Target: toxin-antitoxin system HicB family antitoxin from Planctomycetales, possibly a single domain of it.

Target sequence: MTRDESSTAEFRALKQQALQQAASSFRAAEDWVVFFRKVLGREGLIVQLFPGERSRQAFEQSDEFREIQRMLAKLREQAVPPKEPTKVITVRIPVSLHESLREEAHRRCTSVNKLCISKLVQIIDDQLIPSDISWRSPSGPGLSGRGDGEPG

Starting binder sequence: GSLEEIEGGIRIRIRGEELILRLTPEQRKVYHRYRGLFEEMFESEDLFIRRVVAQELEALRQEARIRGEPPENYDFLSMFLDLVRMMEEANQ

Predicted complex (target, then binder):
């Protein structure tokens, strides 16, 4: 009987309507920012279908919202081509870690591969790299070259 | 509030207060690409909009790192969000 609750038939119908209309916009989208403004923006589809803050919070936890985020992620990927070539590496990890990565990737609407790369790049830029691994950018033909002074 | 592109950056105005955020040419290209997101967050006090924009900006920063783009070209997005949030709180 209460409006805006996540279990009502009306709320379920609104979620499905949101997904269907977002899918139409996705198929017509030429630019991911335009899609974002039409669907997720302050005058967009979601704000119109879910005018109350509680209903928007409830929608935010729905499978329908997660699918809309996947649409947006796909459009983002199409808009920014890679600038750097890639290489493949293979690592063995515990099953529990793989499951945690898969769950987080799902929450973030990304792939396990992209999530892993992001975490690796963040760690390499951090001081958390193990001290028993002494890596540096190559500085020239002088072997480990750390004492080379300053090349120009 | 309002956002205005100026030479060397952007001008942010909220309730008569004015801030100027200086951007490199590369940062300016990133700002232009995503200006629509910032306008949505800046012109709305809706928590849903803020959460969605923050999630998208974090995804953009992670994707840029995956592509090997310089993080400084994207890290200013967090500073911009903090500035806007602080000025919005002052208006409430």
């Amino acid at each position: 009987m209460t409006r805006d609750e996540s279990s009502t038939a009306e709320f379920r119908a609104l979620k499905q309507q949101a997904l269907q209309q977002a899918a139409s916009s996705f198929r017509a989208a030429e630019d991911w920012v335009v899609f974002f403004r039409k669907v997720l923006g302050r005058e967009g589809l979601i704000v119109q279908l879910f005018p109350g803050e509680r209903s928007r919070q409830a929608f935010e936890q729905s499978d329908e919202f997660r699918e809309i985020q996947r649409m947006l992620a796909k459009l983002r990927e199409q808009a920014v081509p890679p600038k750097e070539p890639t290489k493949v590496i293979t690592v063995r990890i515990p099953v529990s870690l793989h499951e945690s990565l898969r769950e987080e990737a799902h929450r973030r609407c990304t792939s396990v591969n992209k999530l892993c790369i992001s975490k690796l790049v963040q760690i390499i830029d951090d001081q958390l790299i193990p001290s028993d691994i002494s890596w540096r950018s190559p500085s020239g033909p002088g072997l480990s070259g750390r004492g080379d002074g300053e090349p120009g | 509030g309002s956002l205005e592109e100026i030479e060397g950056g952007i001008r942010i105005r909220i309730r008569g207060e004015e801030l100027i955020l200086r951007l490199t040419p590369e940062q300016r290209k990133v700002y232009h690409r995503y200006r629509g997101l910032f306008e949505e967050m800046f012109e709305s006090e809706d928590l849903f909009i803020r959460r969605v924009v923050a999630q998208e900006l974090e995804a953009l920063r992670q994707e840029a790192r995956i592509r090997g783009e310089p993080p400084e070209n994207y890290d200013f997005l967090s500073m911009f969000l903090d500035l806007v949030r602080m000025m919005e709180e002052a208006n409430q």

All structures and binding effects described here were computed, not measured.

## Mutant 1

Carrying lysine in place of Glu40, glycine in place of Ser44 and asparagine in place of Arg67, the binder was predicted to bind far more weakly than the starting design, which remained the running best. No reliable pose emerged. Glu40, in the binder's first helix, had formed a salt bridge with target Arg37 and a hydrogen bond to the Arg42 backbone, while Ser44 and Arg67 had rested against target Arg42 and Val80, respectively. Reversing a charge beside two arginines was a plausible cause, although no edit was tested alone.

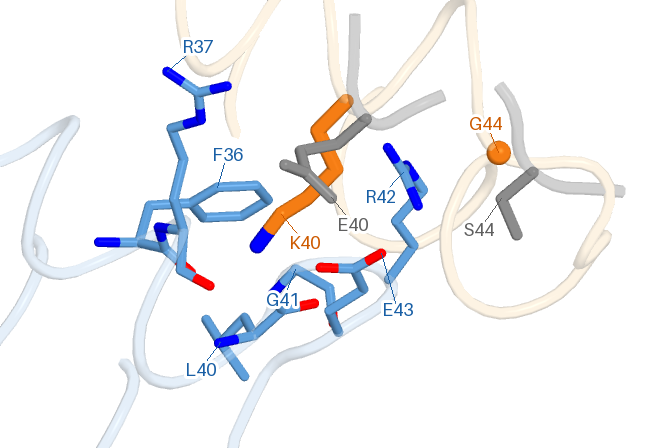
Lysine in place of Glu40 and glycine in place of Ser44, overlaid on the earlier pose near target Phe36, Arg37 and Arg42, with old side chains gray, new ones orange and target residues blue. Throughout, dashed lines are the polar contacts of just the one model drawn; the text counts only contacts that most of the models share.

## Mutant 2

With glutamine in place of Val52, predicted binding improved, and this mutant became the running best. Valine, in the binder's second helix, had lain against target Phe36, Leu40 and Phe65. In a shifted pose, glutamine kept both aromatic contacts and hydrogen-bonded to target Glu60. Reaching that residue while still covering Phe36 may have helped.

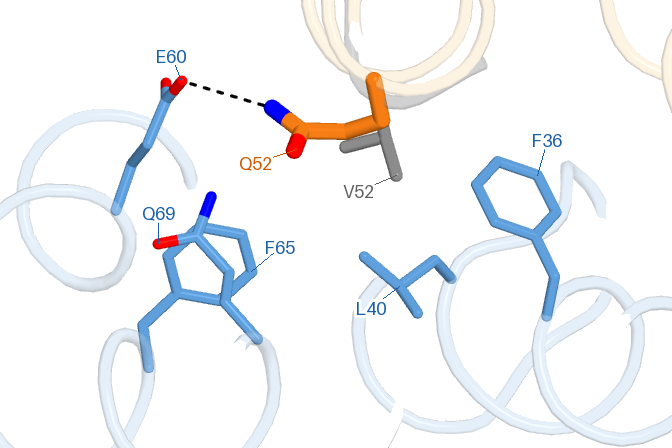
Glutamine in place of Val52, with target Phe36, Leu40, Glu60 and Phe65.

## Mutant 3

Asparagine in place of Gln52, aspartate in place of Glu69 and glutamine in place of Met79 together appeared neutral for computed binding and were not retained. The shorter Asn52 kept target Phe36 and the hydrogen bond to Glu60 but lost Phe65 as the pose moved. Binder positions 69 and 79 had no lasting target contact before or after.

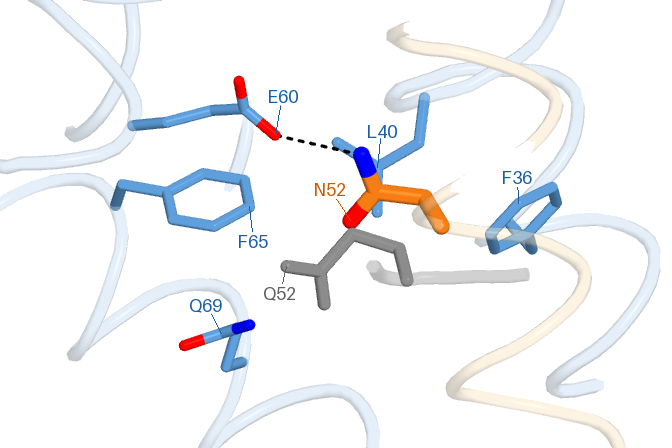
Asparagine in place of Gln52, with target Phe36, Glu60 and Phe65.

## Mutant 4

Carrying glutamine in place of Leu60, the binder formed a weaker predicted interaction than the running best, and the edit was dropped. Leucine, in the second helix, had packed against target Trp32. Glutamine touched both Trp32 and Arg76, but the pose shifted and binder Glu63 lost its salt bridge to Arg76. A polar amide was probably a poorer partner for the tryptophan ring.

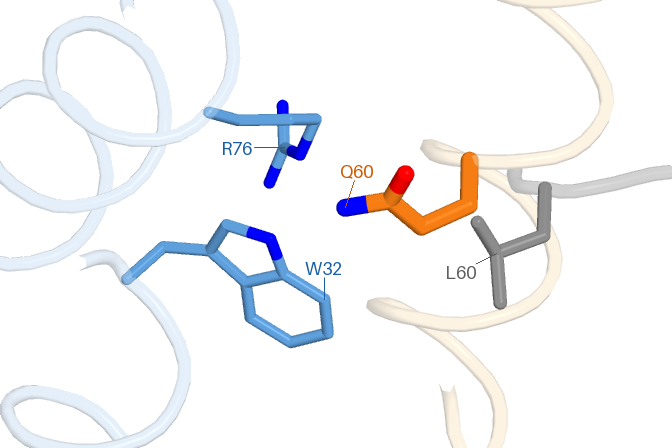
Glutamine in place of Leu60, with target Trp32 and Arg76.

## Mutant 5

With asparagine in place of Tyr34, arginine in place of Gln55 and glutamine in place of Glu56, modelled binding improved, and all three edits entered the running best. Asn34 only grazed target Trp32 and Val33, which tyrosine had covered. Arg55 traded a hydrogen bond to target Gln69 for a salt bridge with Glu60 and contact with Phe65. Gln56 stayed against target Trp32 and Phe36, left Leu72, and replaced a salt bridge to Arg76 with hydrogen bonds to Gln69 and Arg76. The new polar pairings may have outweighed the lost packing, but this mutant could not apportion the gain.

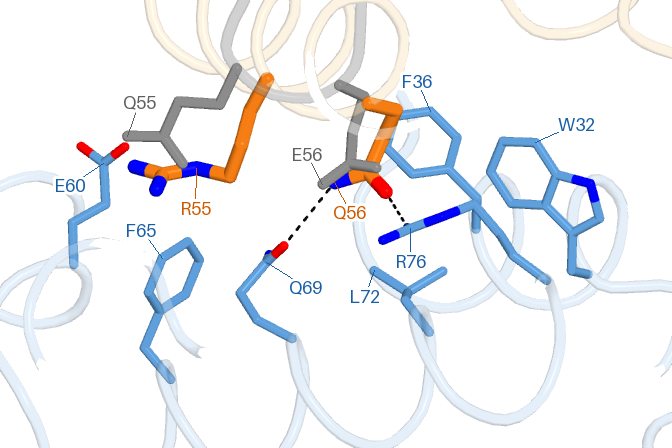
Glutamine in place of Glu56 and arginine in place of Gln55, with target Trp32, Phe36, Glu60, Phe65, Gln69 and Arg76.

## Mutant 6

Leucine in place of Arg51, arginine in place of Glu63 and glutamine in place of Arg65 appeared to compromise predicted binding severely and were discarded. The complex could not be modelled with confidence. All three lay in the second helix, where Arg51 had paired with target Glu53 and Glu60, Glu63 with Arg76, and Arg65 had hydrogen-bonded to Gln122. Lost salt bridges and a positive charge facing Arg76 could both have contributed.

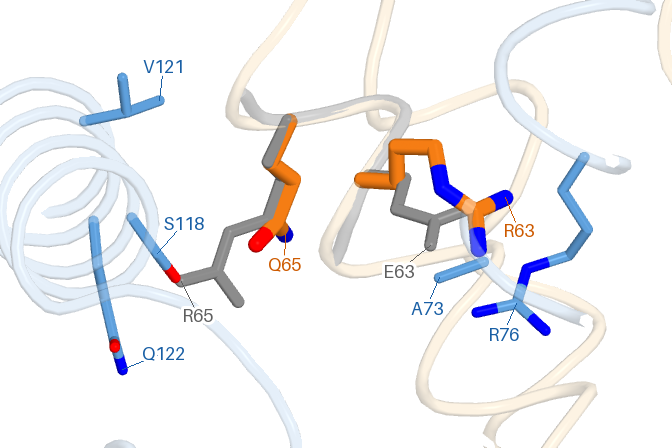
Arginine in place of Glu63 and glutamine in place of Arg65, overlaid on the earlier pose near target Arg76 and Gln122.

## Mutant 7

Carrying arginine in place of His32, the binder roughly matched the running best in predicted binding, and the edit was not kept. Neither side chain at this first-helix position engaged the target steadily.

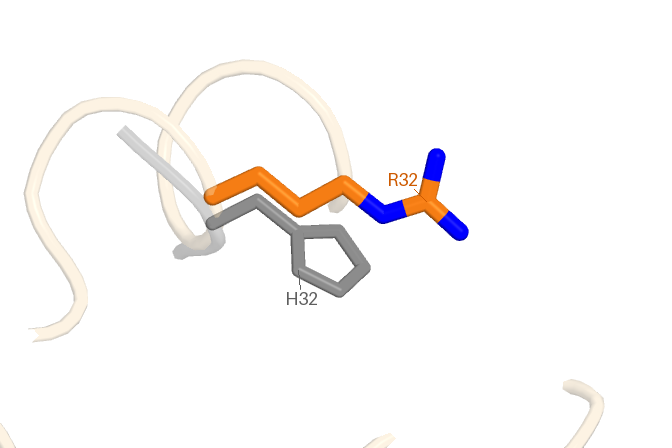
Arginine in place of His32, with no target residue near enough to draw.

## Mutant 8

With lysine in place of Glu63, computed binding deteriorated sharply, and the running best stood. Glutamate had formed a salt bridge with target Arg76. Lysine found target Glu77 instead but put its positive charge close to Arg76. The pose shifted, and binder Val53 lost target Phe36 while binder Glu43 lost Arg37. This single edit suggested that the new salt bridge could not offset repulsion where there had been attraction.

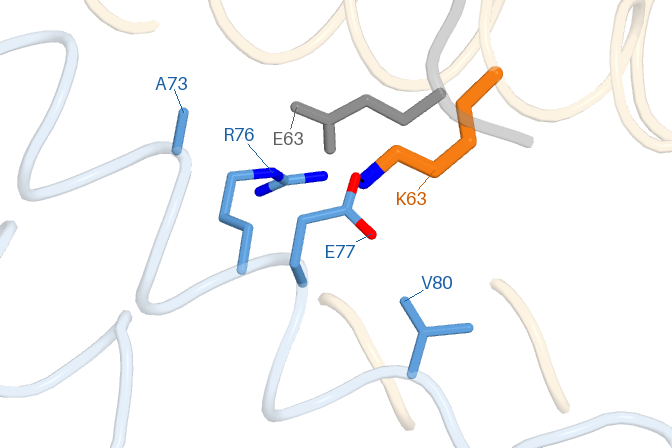
Lysine in place of Glu63, with target Arg76 and Glu77.

## Mutant 9

Arginine in place of Lys29 appeared neutral in the prediction and was not adopted. The edit preserved the charge at a first-helix position that made no persistent target contact with either residue.

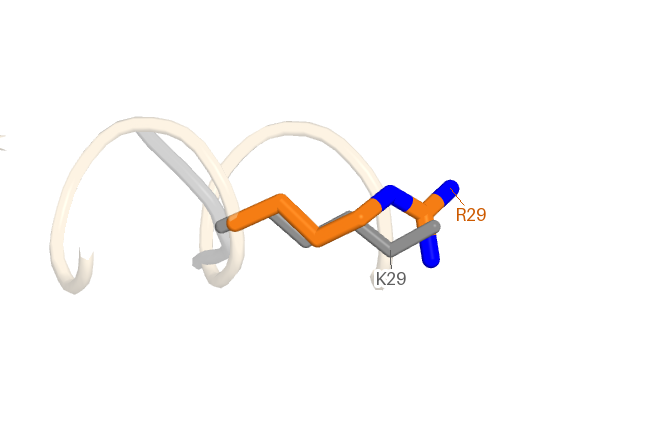
Arginine in place of Lys29, with no target residue within drawing range.

## Mutant 10

Carrying methionine in place of Gln52, the binder was predicted to bind about as well as the running best, which kept glutamine. Methionine lay against target Phe36, Leu40, Glu60 and Phe65 without the hydrogen bond to Glu60, and binder Arg55 lost its salt bridge to that residue. Nonpolar packing could apparently compensate, so the hydrogen bond did not seem essential.

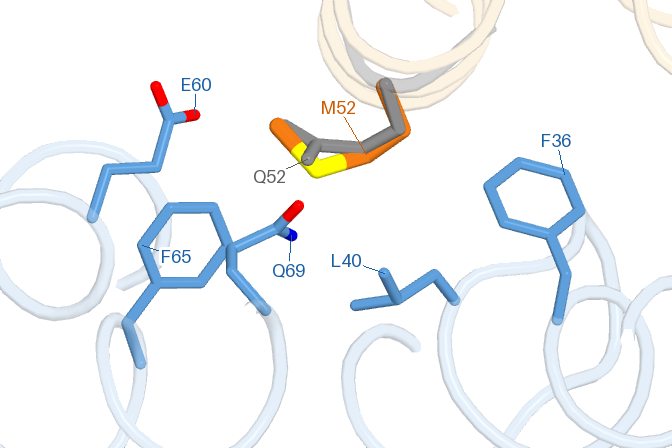
Methionine in place of Gln52, with target Phe36, Leu40, Glu60 and Phe65.

## Mutant 11

With tryptophan in place of Leu19, leucine in place of Gly36, valine in place of Ile49 and asparagine in place of Glu72, predicted binding deteriorated, and the set was rejected. Binder positions 19 and 72 remained off the interface, and Val49 touched target Gly41 and Arg42 as isoleucine had. Leu36 pressed against target Val33 and Arg37, which glycine had hardly reached. In the shifted pose, binder Glu39 lost its salt bridge to Arg37, so the added bulk may have disturbed that pairing.

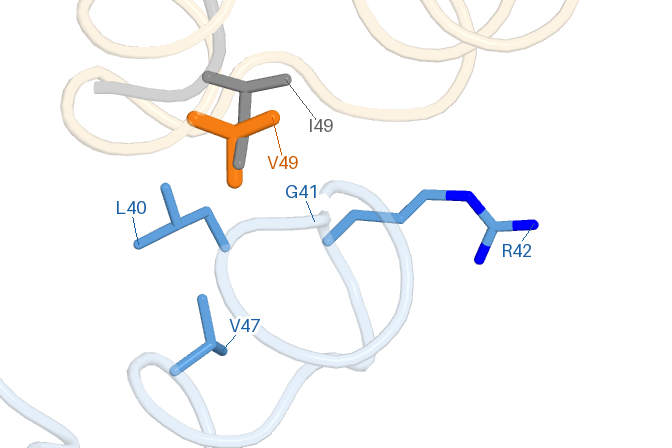
Valine in place of Ile49, with target Gly41 and Arg42.

## Mutant 12

Methionine in place of Leu19, valine in place of Ile20, phenylalanine in place of Glu39 and asparagine in place of Gln56 appeared to weaken modelled binding greatly and were discarded. No dependable pose was obtained. The two strand positions, 19 and 20, had lacked steady target contacts. Phe39 could not replace the salt bridge to target Arg37, and Asn56 may have been too short to bridge target Gln69 and Arg76.

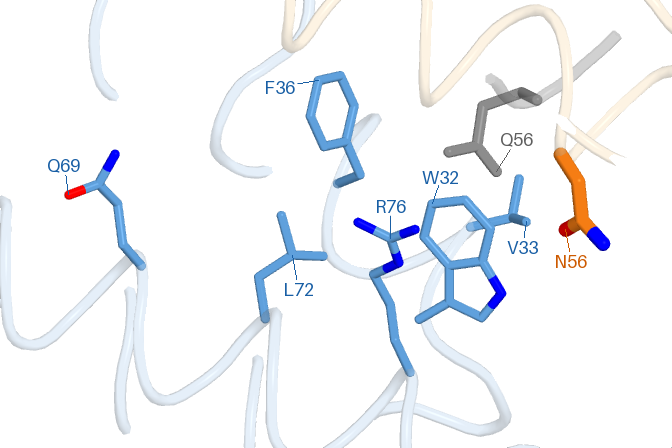
Asparagine in place of Gln56, with target Trp32, Phe36, Gln69 and Arg76.

## Mutant 13

Carrying arginine in place of His32, serine in place of Asp46, valine in place of Ile49 and isoleucine in place of Tyr74, the binder formed a stronger predicted interaction and became the running best. Arg32 and Ile74 made no steady target contact, and Val49 kept target Gly41 and Arg42. Asp46, in the loop before the second helix, had paired with target Arg56 but also sat near the like charge of Glu53. Serine merely brushed Arg56. Relief of that repulsion was a possible explanation, though the edit was not isolated.

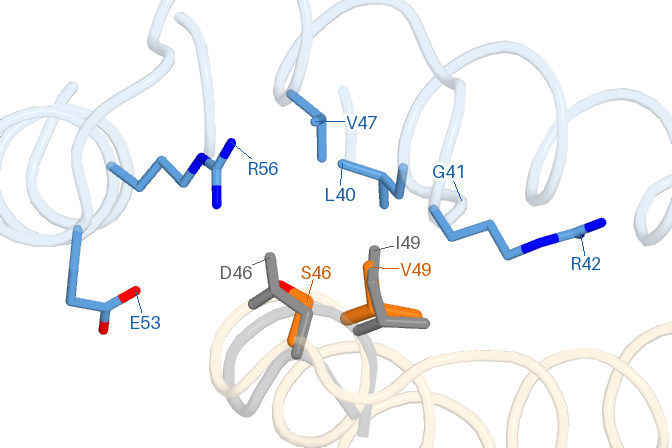
Valine in place of Ile49 and serine in place of Asp46, with target Gly41, Arg42, Glu53 and Arg56.

## Mutant 14

With threonine in place of Glu43, computed binding deteriorated sharply, and glutamate was kept. From the end of the first helix, it had formed salt bridges with target Arg37 and Arg42. Threonine made only a backbone hydrogen bond to Arg42, suggesting that this basic patch needed the negative charge.

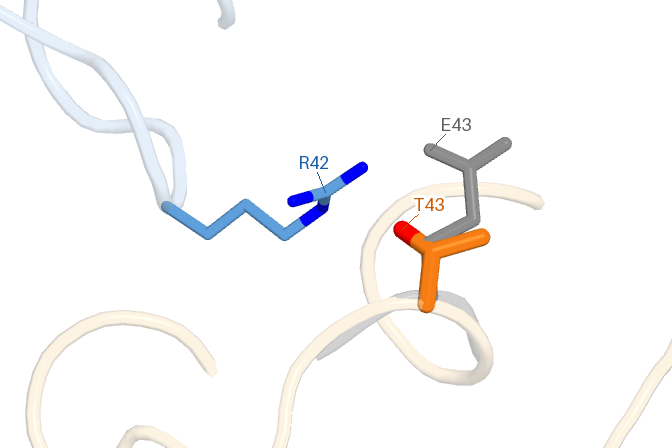
Threonine in place of Glu43 beside target Arg42, with the old binder overlaid on the new pose.

## Mutant 15

Leucine in place of Asn34, tyrosine in place of Glu39, aspartate in place of Phe48 and glutamate in place of Ile66 appeared to compromise predicted binding severely and were dropped. The pose was left uncertain. Asn34 had by then been hydrogen-bonded to target Trp32, Glu39 had paired with Arg37, and Ile66 had only skimmed Lys83 and Lys114. Phe48 had nestled among target Leu40, Ile46, Val47, Arg56 and Glu60, a partly hydrophobic site likely to disfavor aspartate. No single edit could be blamed.

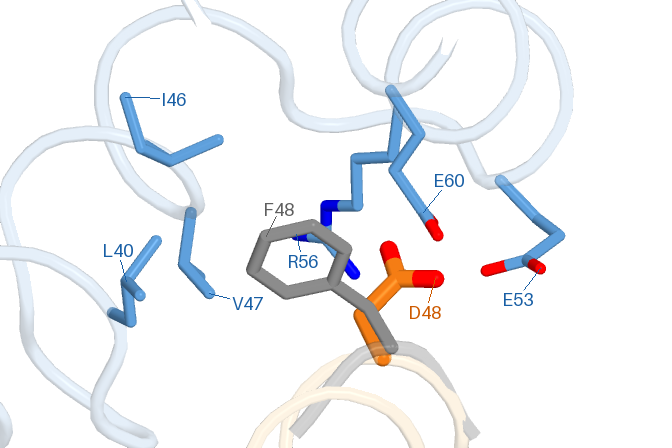
Aspartate in place of Phe48, overlaid on the earlier pose near target Leu40, Ile46, Val47, Arg56 and Glu60.

## Mutant 16

Carrying isoleucine in place of Leu37, the binder about equalled the running best in modelled binding, and leucine stayed. Both isomers packed from the first helix against target Trp32 and Phe36. Isoleucine also reached Val33, without evident benefit.

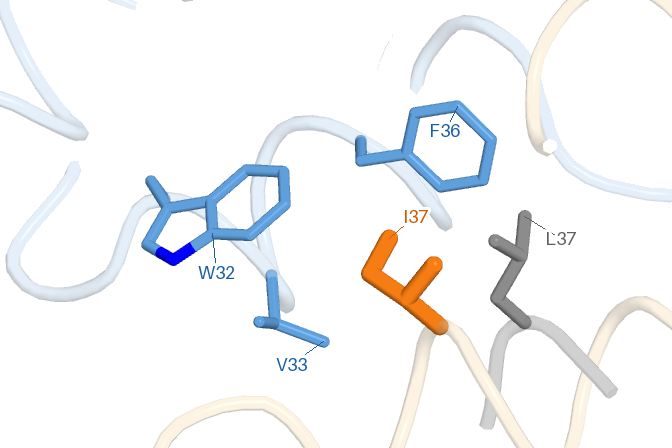
Isoleucine in place of Leu37, with target Trp32, Val33 and Phe36.

## Mutant 17

With glutamate in place of Gln56, predicted binding deteriorated, and the reversion was rejected. Glutamate kept target Trp32 and Phe36 and formed a salt bridge with Arg76, but lost the hydrogen bond to Gln69. A neutral amide probably suited these aromatic surroundings better, which supported a role for Gln56 in the gain of mutant 5.

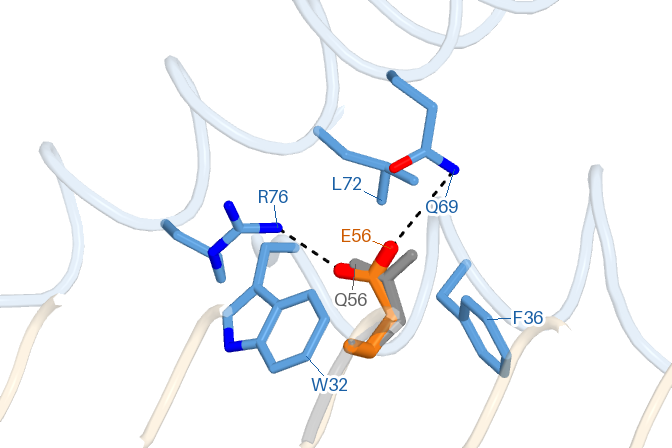
Glutamate in place of Gln56 near target Trp32, Phe36, Gln69 and Arg76, with the old binder overlaid on the new pose.

## Mutant 18

Methionine in place of Leu47, histidine in place of Arg51 and glutamine in place of Ile66 appeared to reduce computed binding greatly and were not retained. Met47 lost a faint contact with target Glu53, and Gln66 settled against Ser118. His51 scarcely reached target Glu60, whereas arginine had paired with both Glu53 and Glu60, and binder Arg55 also lost its salt bridge there. Leaving this acidic patch unpaired was the likeliest cause.

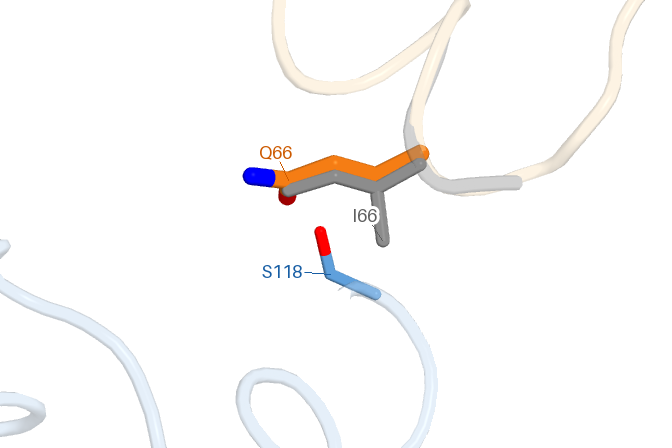
Glutamine in place of Ile66 near target Ser118, with the old binder overlaid on the new pose.

## Final design

Mutant 13, which included the edits of mutants 2 and 5, was the overall best. It had a confidently modelled interface and was predicted to bind far better than the starting design.

Final binder sequence: GSLEEIEGGIRIRIRGEELILRLTPEQRKVYRRNRGLFEEMFESESLFVRRQVARQLEALRQEARIRGEPPENIDFLSMFLDLVRMMEEANQ

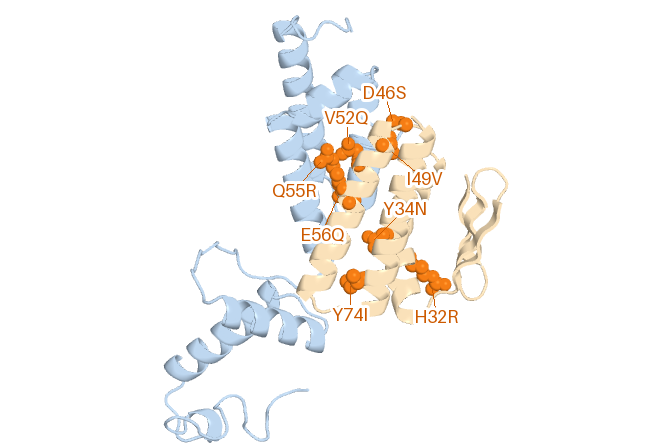
The final complex, with the target pale blue, the binder pale orange and side chains that differ from the start as orange spheres.

The predictions favored a hydrophobic center flanked by matched charges. On the binder, leucine or isoleucine at 37, Val53 and Leu60 covered the target's Trp32 and Phe36, and Phe48 occupied the site around target Leu40, Ile46 and Val47. Glutamine or methionine served at 52, while at 56 glutamine was preferred to glutamate.

Around this center, the predictions favored binder glutamates at 39, 40 and 43 facing target Arg37 and Arg42, glutamate at 63 facing Arg76, and arginines at 51 and 55 facing the acidic patch of Glu53 and Glu60. Single edits argued against lysine at 63, threonine at 43 and glutamine at 60. Combined edits gave less certain warnings against removing the charges at 39, 40 and 51, placing an acid at 46 or 48, or adding bulk at 36.